Nanobody substitutions against a Bacteroidia plasmid stabilization protein

The starting design is a nanobody that sets all three of its binding loops (CDRs) against the helices and a neighbouring strand of a plasmid stabilization protein from Bacteroidia. Nothing here is measured in the laboratory: structures and effects on binding alike are computed.

Target sequence: MSYPVRYSTRAYTEYEEILEYVFENFGANVAAKIDRYFEEMIDHIAVNPYLYPYSNKKKNLRRCVISSQTTLYYRFNGEYVELASFRGNRMNPETLSL

Starting nanobody: QVQLVESGGGLVQAGGSLRLSCAASGSIFSIGRIGWYRQAPGKQRELVAAIIMGRLLDYADSVKGRFTISRDNAKNTVYLQMNSLKPGDTAVYYCNLKGMEGDYLLTYWGQGTQVTVSS

Co-folded model of the target and the binder:
């Protein structure tokens, strides 16, 4: 069983910015492969939203290092997965305003 | 609210062609990912083709060169042109897209259309 997934507008904007960067620097084939890989990882979260630990329990925020360069922040409310942000791995997570 | 209606499936001889359509209601002008997936009996659902960010194309290796994904923004419709069909292409084909609802981008699935390729 798999839960519905939705992107906040922030998360989707950040996702597209990542793919645009990959496209401009590494080409269309690499960007398409990154997209396929991210979609597969998001499907894993949809099947088991509890798989990754909290980064901020009070805000119900969980953290998945989705690739070597990117971390995905998401919430699960028992009904659906909300993708909250995609961030570069070198950014300080304490400066994340979610 | 986005609804997806698939059409164009059917029975076809090997080597033939079909054109699948996926008509989307509402305002979903390709701001996200649009794709076709397929599932044969007893197998996992697999990606067939996708348009990413309105311009990047991804095809499964098994269909590359034979299938073409496209869209018509004026009609809110996504197409899959399937040429040189093989019995192994027999499956239920689903369209999938992301569309805005309120402050969120949601993922929508169609109900599927059967494609059967006879030898």
């Amino acid at each position: 069983m798999s839960y519905p997934v939705r992107y906040s507008t922030r998360a989707y904007t950040e996702y597209e910015e990542i793919l645009e960067y990959v496209f401009e620097n590494f080409g269309a084939n690499v960007a398409a492969k990154i997209d396929r890989y991210f979609e597969e990882m998001i499907d894993h979260i949809a099947v088991n939203p509890y798989l990754y630990p909290y980064s901020n329990k009070k805000k119900n925020l969980r953290r998945c290092v989705i690739s070597s360069q990117t971390t995905l922040y998401y919430r699960f409310n028992g009904e659906y997965v909300e993708l909250a942000s995609f961030r570069g791995n070198r950014m300080n997570p304490e400066t994340l305003s979610l | 609210q986005v609804q997806l209606v698939e059409s164009g499936g059917g029975l076809v001889q090997a080597g033939g062609s079909l054109r699948l359509s996926c008509a989307a209601s509402g305002s979903i002008f390709s701001i996200g990912r649009i794709g076709w997936y397929r599932q044969a009996p007893g197998k996992q659902r697999e990606l067939v083709a996708a348009i990413i960010m309105g311009r990047l194309l991804d095809y499964a290796d098994s269909v590359k060169g034979r299938f073409t994904i496209s869209r018509d923004n004026a009609k809110n419709t996504v197409y899959l042109q399937m040429n040189s069909l093989k019995p192994g292409d027999t499956a239920v084909y689903y369209c999938n897209l992301k569309g805005m609802e309120g402050d969120y981008l949601l993922t929508y699935w169609g109900q599927g259309t059967q494609v059967t390729v006879s030898s």

Numbering runs sequentially along each chain and follows no antibody scheme. In CDR1, binder Arg33 forms a salt bridge with target Asp35. CDR2 lies on the helices, with binder Leu56 against target Phe23 and Ala28, while binder Arg55 and Asp58 pair with target Glu20 and Arg36, respectively. CDR3 follows the strand, where binder Asp103 and Leu105 make backbone hydrogen bonds to target Thr9 and Tyr7.

Each candidate is built from and compared with the reference, the best design so far, which at first is the starting design.

1. Q: What does Ile52Leu + Tyr104Arg do? A: It is predicted to diminish binding greatly and is not kept. In the reference, binder Ile52 rests on target Ala32 and Asp35, and binder Tyr104 on target Arg6, Ser8 and Glu82. The candidate cannot be placed reliably on the target, so its contacts are unknown, and this result alone singles out neither substitution.

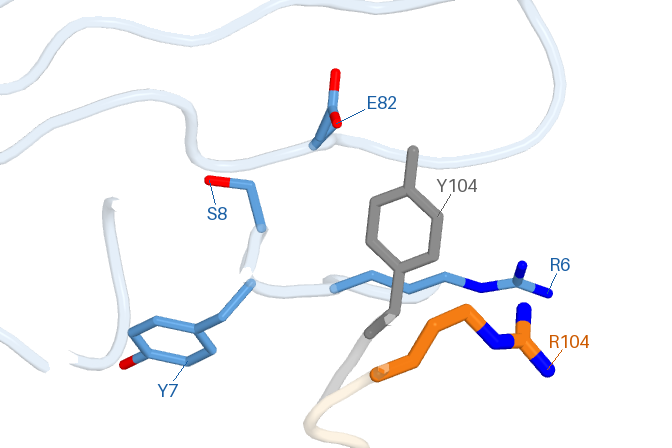
Tyr104Arg near target Arg6, Tyr7, Ser8 and Glu82, with the old side chain gray, the new one orange and target residues blue. In every panel, a dashed line is a polar contact in that particular model; the description keeps to bonds found in a majority of the models.

2. Q: How does Ile31Met + Asp58Gln fare? A: The pair is predicted to diminish binding sharply, so the reference stays. Binder Ile31 only grazes target Tyr12, whereas binder Asp58 lies against target Ala32 and pairs with Arg36. Neutral glutamine cannot form that salt bridge, but without a trustworthy model of the complex, the cause of the loss remains open.

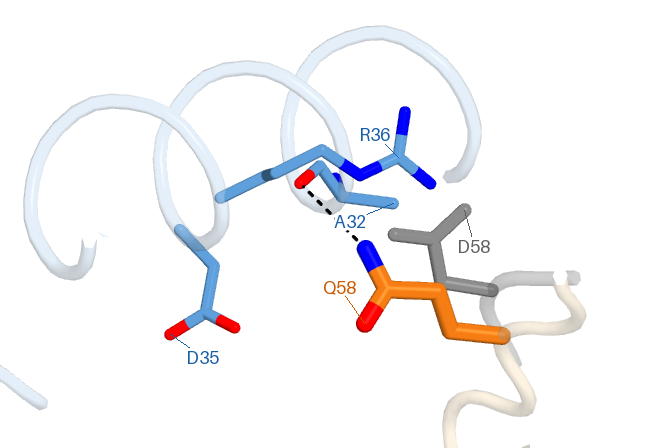
Asp58Gln beside target Ala32, Asp35 and Arg36.

3. Q: What follows from Asp58Phe + Leu105Val? A: Predicted binding is about level, and neither substitution is kept. Binder Phe58 gives up the salt bridge to target Arg36 and lies on Ala28 and Ala32. The smaller binder Val105 stops packing against target Tyr7, but keeps its backbone bond there and its contact with Tyr12. The nanobody shifts, gaining some contacts and losing others, and these changes may cancel.

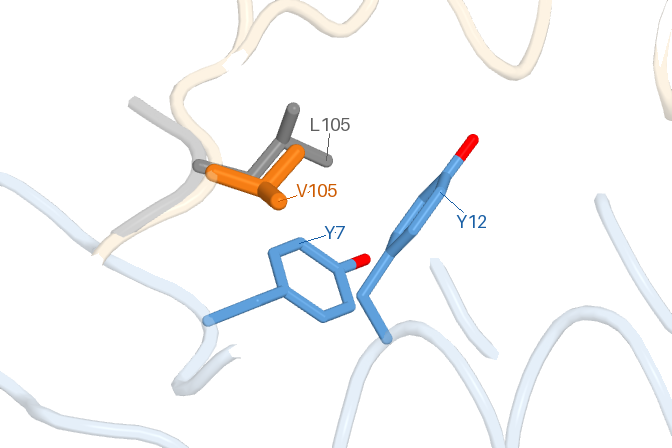
Leu105Val with target Tyr7 and Tyr12.

4. Q: What is the effect of Leu57Trp + Asp103Ser? A: This candidate is predicted to diminish binding greatly and is dropped. Binder Leu57 has only a glancing contact with target Ala32, and binder Asp103 bonds to target Thr9 through its backbone, as serine could in principle do too. No dependable bound arrangement emerges, so the contacts offer no explanation.

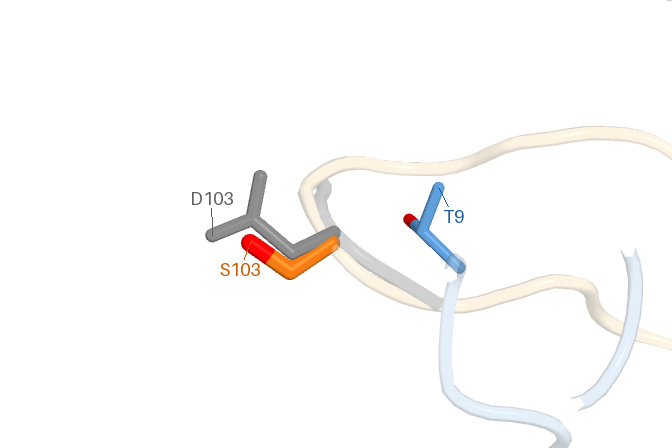
Asp103Ser next to target Thr9.

5. Q: How does Leu56Met + Met100Tyr compare with the reference? A: It is predicted to boost binding and becomes the new reference. Binder Met56 keeps leucine's contacts with target Phe23 and Ala28 and also reaches Ala31, suggesting that a longer, flexible side chain suits this nonpolar patch. Binder Tyr100 skims target Thr9, as methionine does, and also Tyr12. Elsewhere, binder Leu47 meets target Arg36. Because the substitutions arrive together, neither can take sole credit.

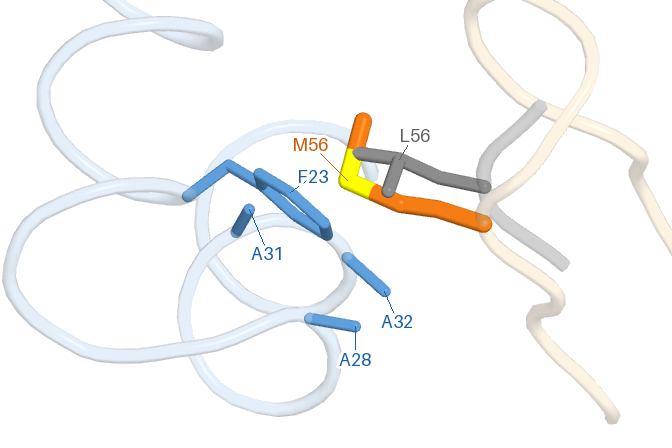
Leu56Met among target Phe23, Ala28, Ala31 and Ala32.

6. Q: What does Tyr104Arg do on its own? A: It is predicted to diminish binding steeply, so tyrosine stays. Binder Arg104 still touches target Arg6 and gains a salt bridge to Glu82, but no longer lies against Ser8. The backbone bond between binder Asp103 and target Thr9 also disappears. A flat ring probably seats CDR3 along the strand in a way that a new charge pair cannot replace. This substitution could be enough to explain the first candidate's result.

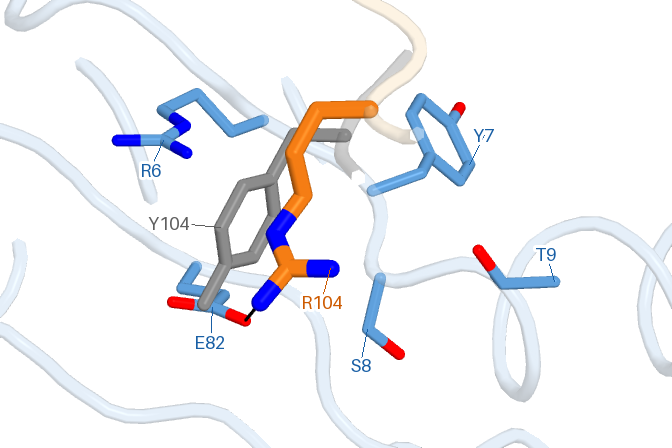
Tyr104Arg with target Arg6, Tyr7, Ser8, Thr9 and Glu82.

7. Q: What happens with Arg55Ser + Tyr59Ala? A: Together they are predicted to diminish binding greatly, and both are discarded. In the reference, binder Arg55 pairs with target Glu20 and leans on Phe23, while binder Tyr59 has a backbone hydrogen bond with target Arg36. Losing arginine's charge and reach may matter, as may losing tyrosine's bulk, but the candidate's placement is too uncertain to tell.

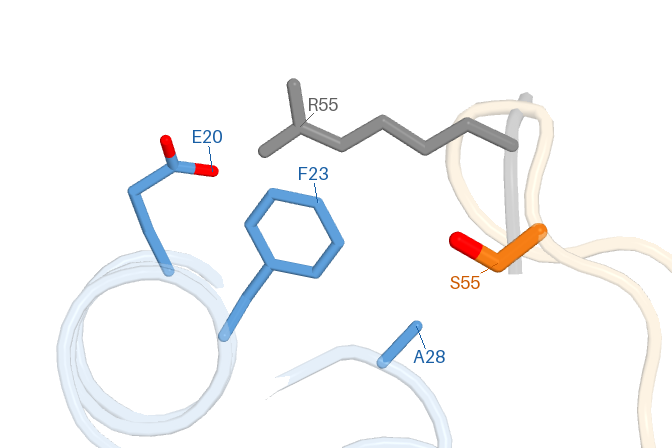
Arg55Ser near target Glu20, Phe23 and Ala28, with the variant laid onto the earlier design's pose.

8. Q: What does Arg33Lys change? A: Binding is predicted to remain much the same, and arginine is retained. Binder Arg33 forms a salt bridge with target Asp35 and rests against Glu39, while lysine forms salt bridges with both. Either long, positive side chain appears to suit this acidic stretch of helix.

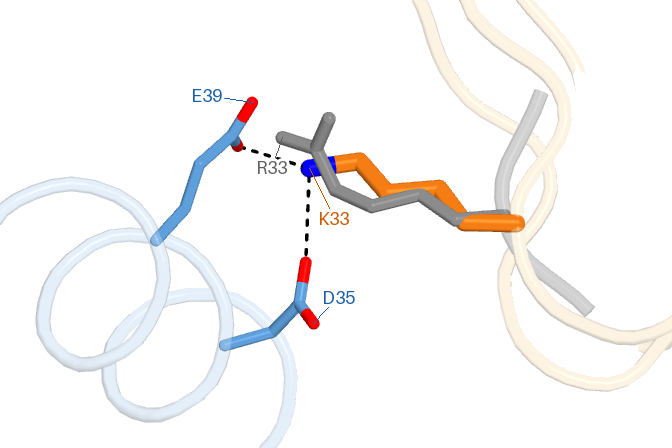
Arg33Lys with target Asp35 and Glu39.

9. Q: How does Leu57Ile + Asp58Glu fare? A: It is predicted to diminish binding, leaving the reference in place. Binder Ile57 loses leucine's faint contact with target Ala32. Binder Glu58 preserves the salt bridge to target Arg36 but brings its negative charge close to target Asp35, and the backbone bond between binder Tyr59 and target Arg36 is lost. Repulsion is a plausible cause, although the two substitutions are not separated.

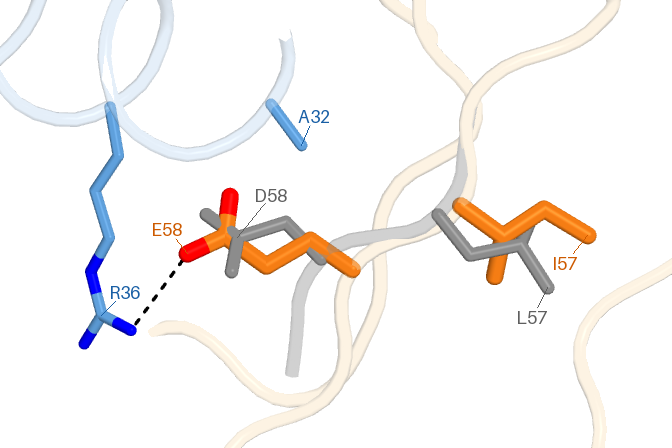
Leu57Ile + Asp58Glu beside target Ala32 and Arg36.

10. Q: What follows from Asp58Leu + Leu105Val? A: The combination is predicted to boost binding, and both substitutions enter the reference. Binder Leu58 trades the salt bridge with target Arg36 for packing across Phe23, Ala31, Ala32 and Asp35, a largely nonpolar surface that plausibly suits leucine. Binder Val105 again loses packing against target Tyr7 while keeping the backbone bond and the Tyr12 contact. The nanobody shifts, and target Glu39 gains a salt bridge with binder Arg33 and a hydrogen bond with binder Tyr37. Val105 brings no gain alongside Phe58 in candidate 3, which points toward Leu58, though the references differ.

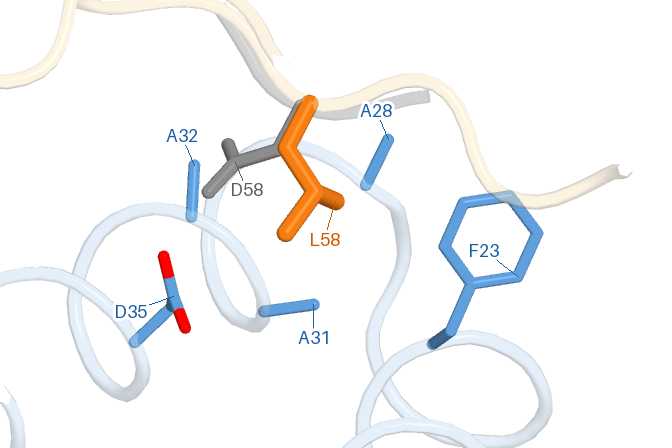
Asp58Leu among target Phe23, Ala28, Ala31, Ala32 and Asp35, with the old binder laid onto the new pose.

11. Q: What is the effect of Leu58Thr? A: Threonine is predicted to diminish binding, so leucine remains. Binder Thr58 makes a hydrogen bond to target Arg36 but gives up leucine's broad packing. The links from binder Arg33 and Tyr37 to target Glu39 also vanish, and new contacts elsewhere in CDR2 do not make up the difference. This single substitution supports the idea that leucine's fit against the helices is worth more than the polar bond.

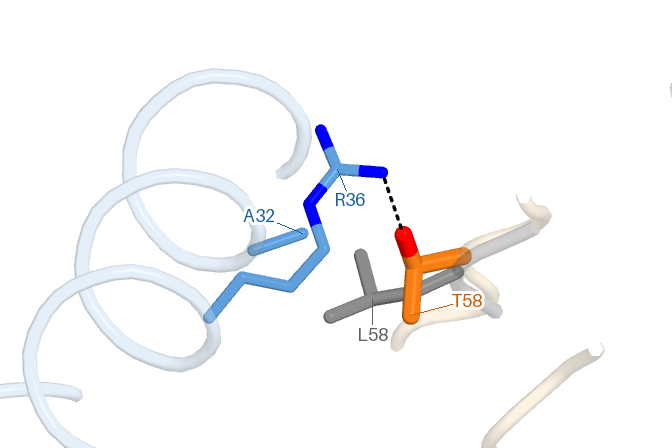
Leu58Thr near target Ala32 and Arg36, with the old binder laid onto the new pose.

12. Q: What happens with Ile52Met + Asp103Val? A: Predicted binding is essentially unchanged, and the reference stands. Binder Met52 settles against target Leu19, which isoleucine only brushes. Binder Val103 keeps the backbone-to-backbone bond with target Thr9 but loses aspartate's additional bond there. Binder Arg33 and Tyr37 let go of target Glu39, while that arginine gains links to target Glu16 and Tyr12. The gains and losses may offset each other.

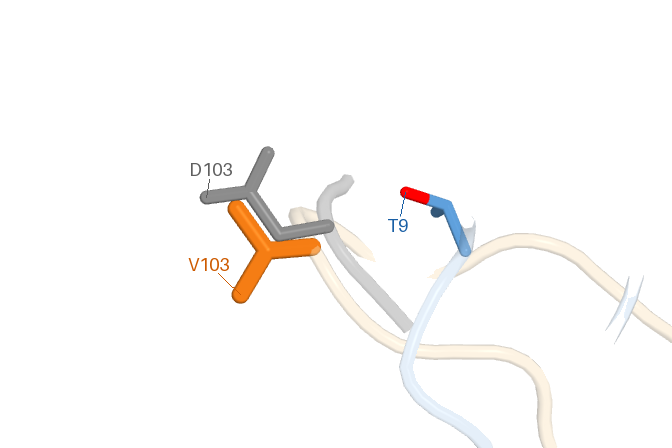
Asp103Val beside target Thr9.

13. Q: What does Gly32Ala do? A: It is predicted to boost binding and joins the reference. Binder Gly32 makes only light contact with target Tyr12 and Glu16, whereas alanine sits against Tyr12. The added methyl group probably fills a small space by the ring and may also stiffen the loop. Elsewhere, binder Asp61 gains a salt bridge with target Lys33, while binder Tyr100 loses contact with target Tyr12 and Glu16, and binder Asp103 loses its additional bond to target Thr9.

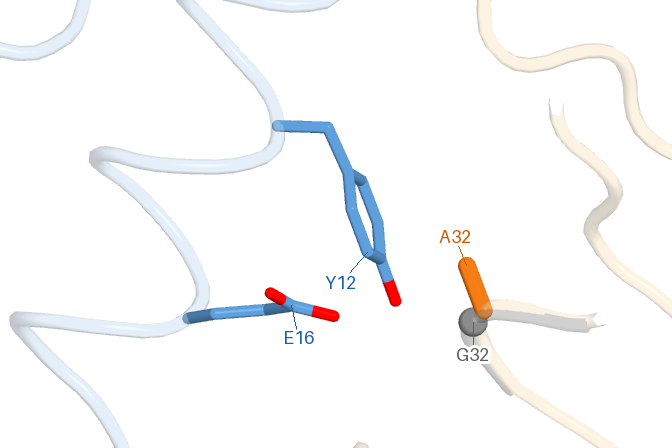
Gly32Ala with target Tyr12 and Glu16.

14. Q: How does Leu57Phe + Leu58Ile compare with the reference? A: Binding is expected to hold about steady, and the pair is not adopted. Binder residue 57 remains at the fringe of target Phe23 and Ala28 with either side chain. Binder Ile58 keeps leucine's contacts with target Phe23, Ala32 and Asp35 but misses Ala31, so a similarly sized aliphatic residue seems acceptable here.

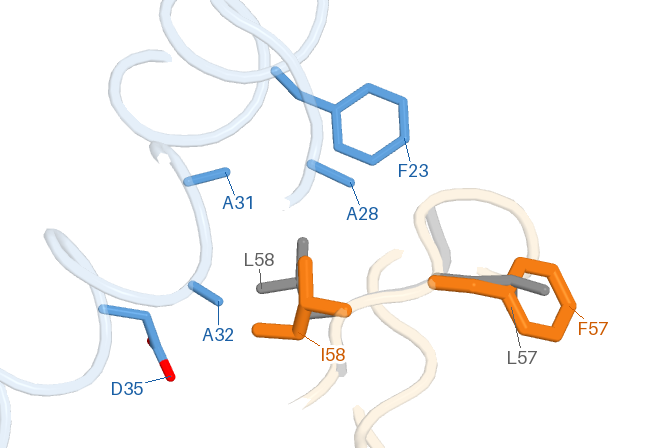
Leu57Phe + Leu58Ile near target Phe23, Ala28, Ala31, Ala32 and Asp35.

15. Q: What follows from Leu57Phe + Lys98Met? A: This pair is predicted to diminish binding and is set aside. Binder Phe57 is again peripheral. Binder Met98 keeps lysine's contact with target Tyr12 and adds Tyr7, and CDR3 gains hydrogen bonds to target Thr9 and Glu16, so the contacts do not explain the decline. Since Phe57 is tolerated in candidate 14, suspicion falls on the loss of lysine's positive charge near an acidic surface.

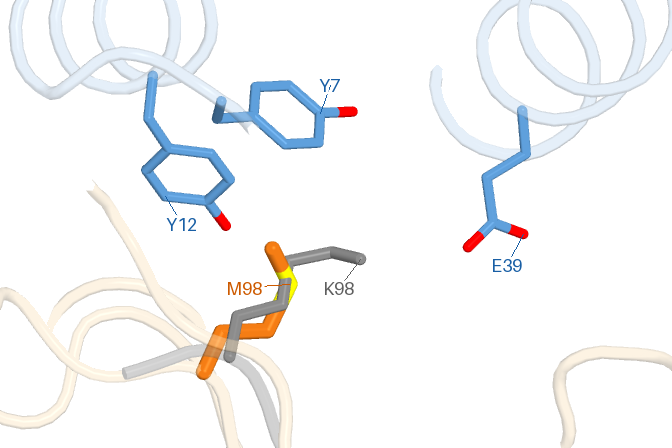
Lys98Met among target Tyr7, Tyr12 and Glu39.

16. Q: How does Met53Tyr + Leu58Ile fare? A: It is predicted to diminish binding greatly and is not kept. Binder Met53 lies along target Glu16 and Glu20, but tyrosine retains only Glu16, which binder Ile52 now also touches. Binder Ile58 makes the same contacts as in candidate 14, where it is tolerated. Tyr53 is therefore the likelier cause, perhaps because a rigid ring follows the helix less well than methionine does.

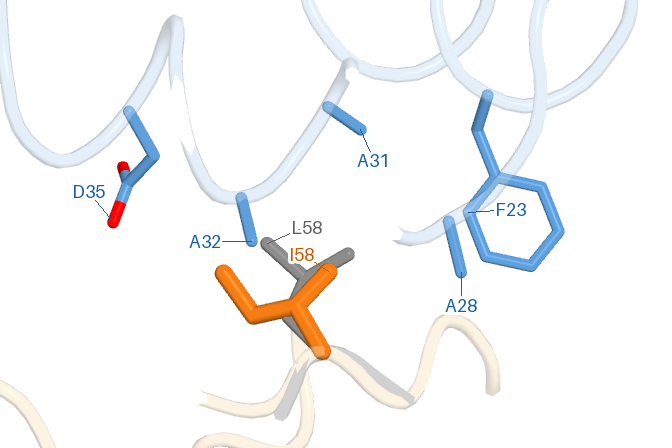
Leu58Ile with target Phe23, Ala28, Ala31, Ala32 and Asp35.

17. Q: What is the effect of Tyr104Phe? A: Predicted binding hardly moves, and tyrosine is retained. Either binder ring lies against target Arg6 and Glu82. Set beside the large loss with arginine, this suggests that the aromatic ring matters and the hydroxyl group is dispensable.

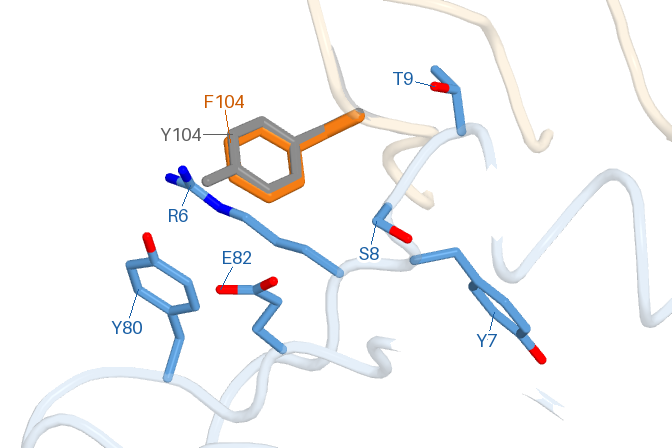
Tyr104Phe near target Arg6, Ser8, Tyr80 and Glu82.

The best design overall is candidate 13, which differs from the start by Gly32Ala + Leu56Met + Asp58Leu + Met100Tyr + Leu105Val. Together these substitutions are predicted to boost binding greatly, and the interface is modelled with confidence.

Final nanobody: QVQLVESGGGLVQAGGSLRLSCAASGSIFSIARIGWYRQAPGKQRELVAAIIMGRMLLYADSVKGRFTISRDNAKNTVYLQMNSLKPGDTAVYYCNLKGYEGDYVLTYWGQGTQVTVSS

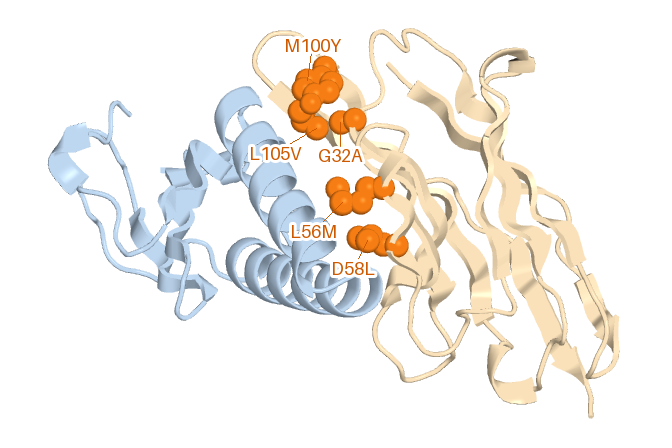
The whole final complex, with the target pale blue, the binder pale orange and the side chains that differ from the start as orange spheres.

What does this target want from a binder? The predictions favor nonpolar CDR2 side chains on the helical surface around target Phe23: leucine or possibly isoleucine at binder position 58, and methionine at 56, although its gain is shared with Tyr100. They also favor alanine over glycine at binder position 32, against target Tyr12. Along the strand, they favor an aromatic ring at binder position 104, flanked by backbone bonds from positions 103 and 105, where the side chains have some freedom.

Near the target's acidic residues, the favored designs carry positive charge. Arginine or lysine at binder position 33 meets target Asp35 and Glu39, with binder Tyr37 also bonding to Glu39. Paired substitutions suggest, less firmly, keeping binder Arg55 opposite target Glu20, the charge of binder Lys98, and flexible binder Met53 along target Glu16 and Glu20.

The predictions weigh most directly against arginine at binder position 104 and threonine in place of Leu58, and more tentatively against glutamate at 58 and tyrosine at 53. On this surface, they favor preserving close packing and backbone pairing over gaining a salt bridge or hydrogen bond at their expense.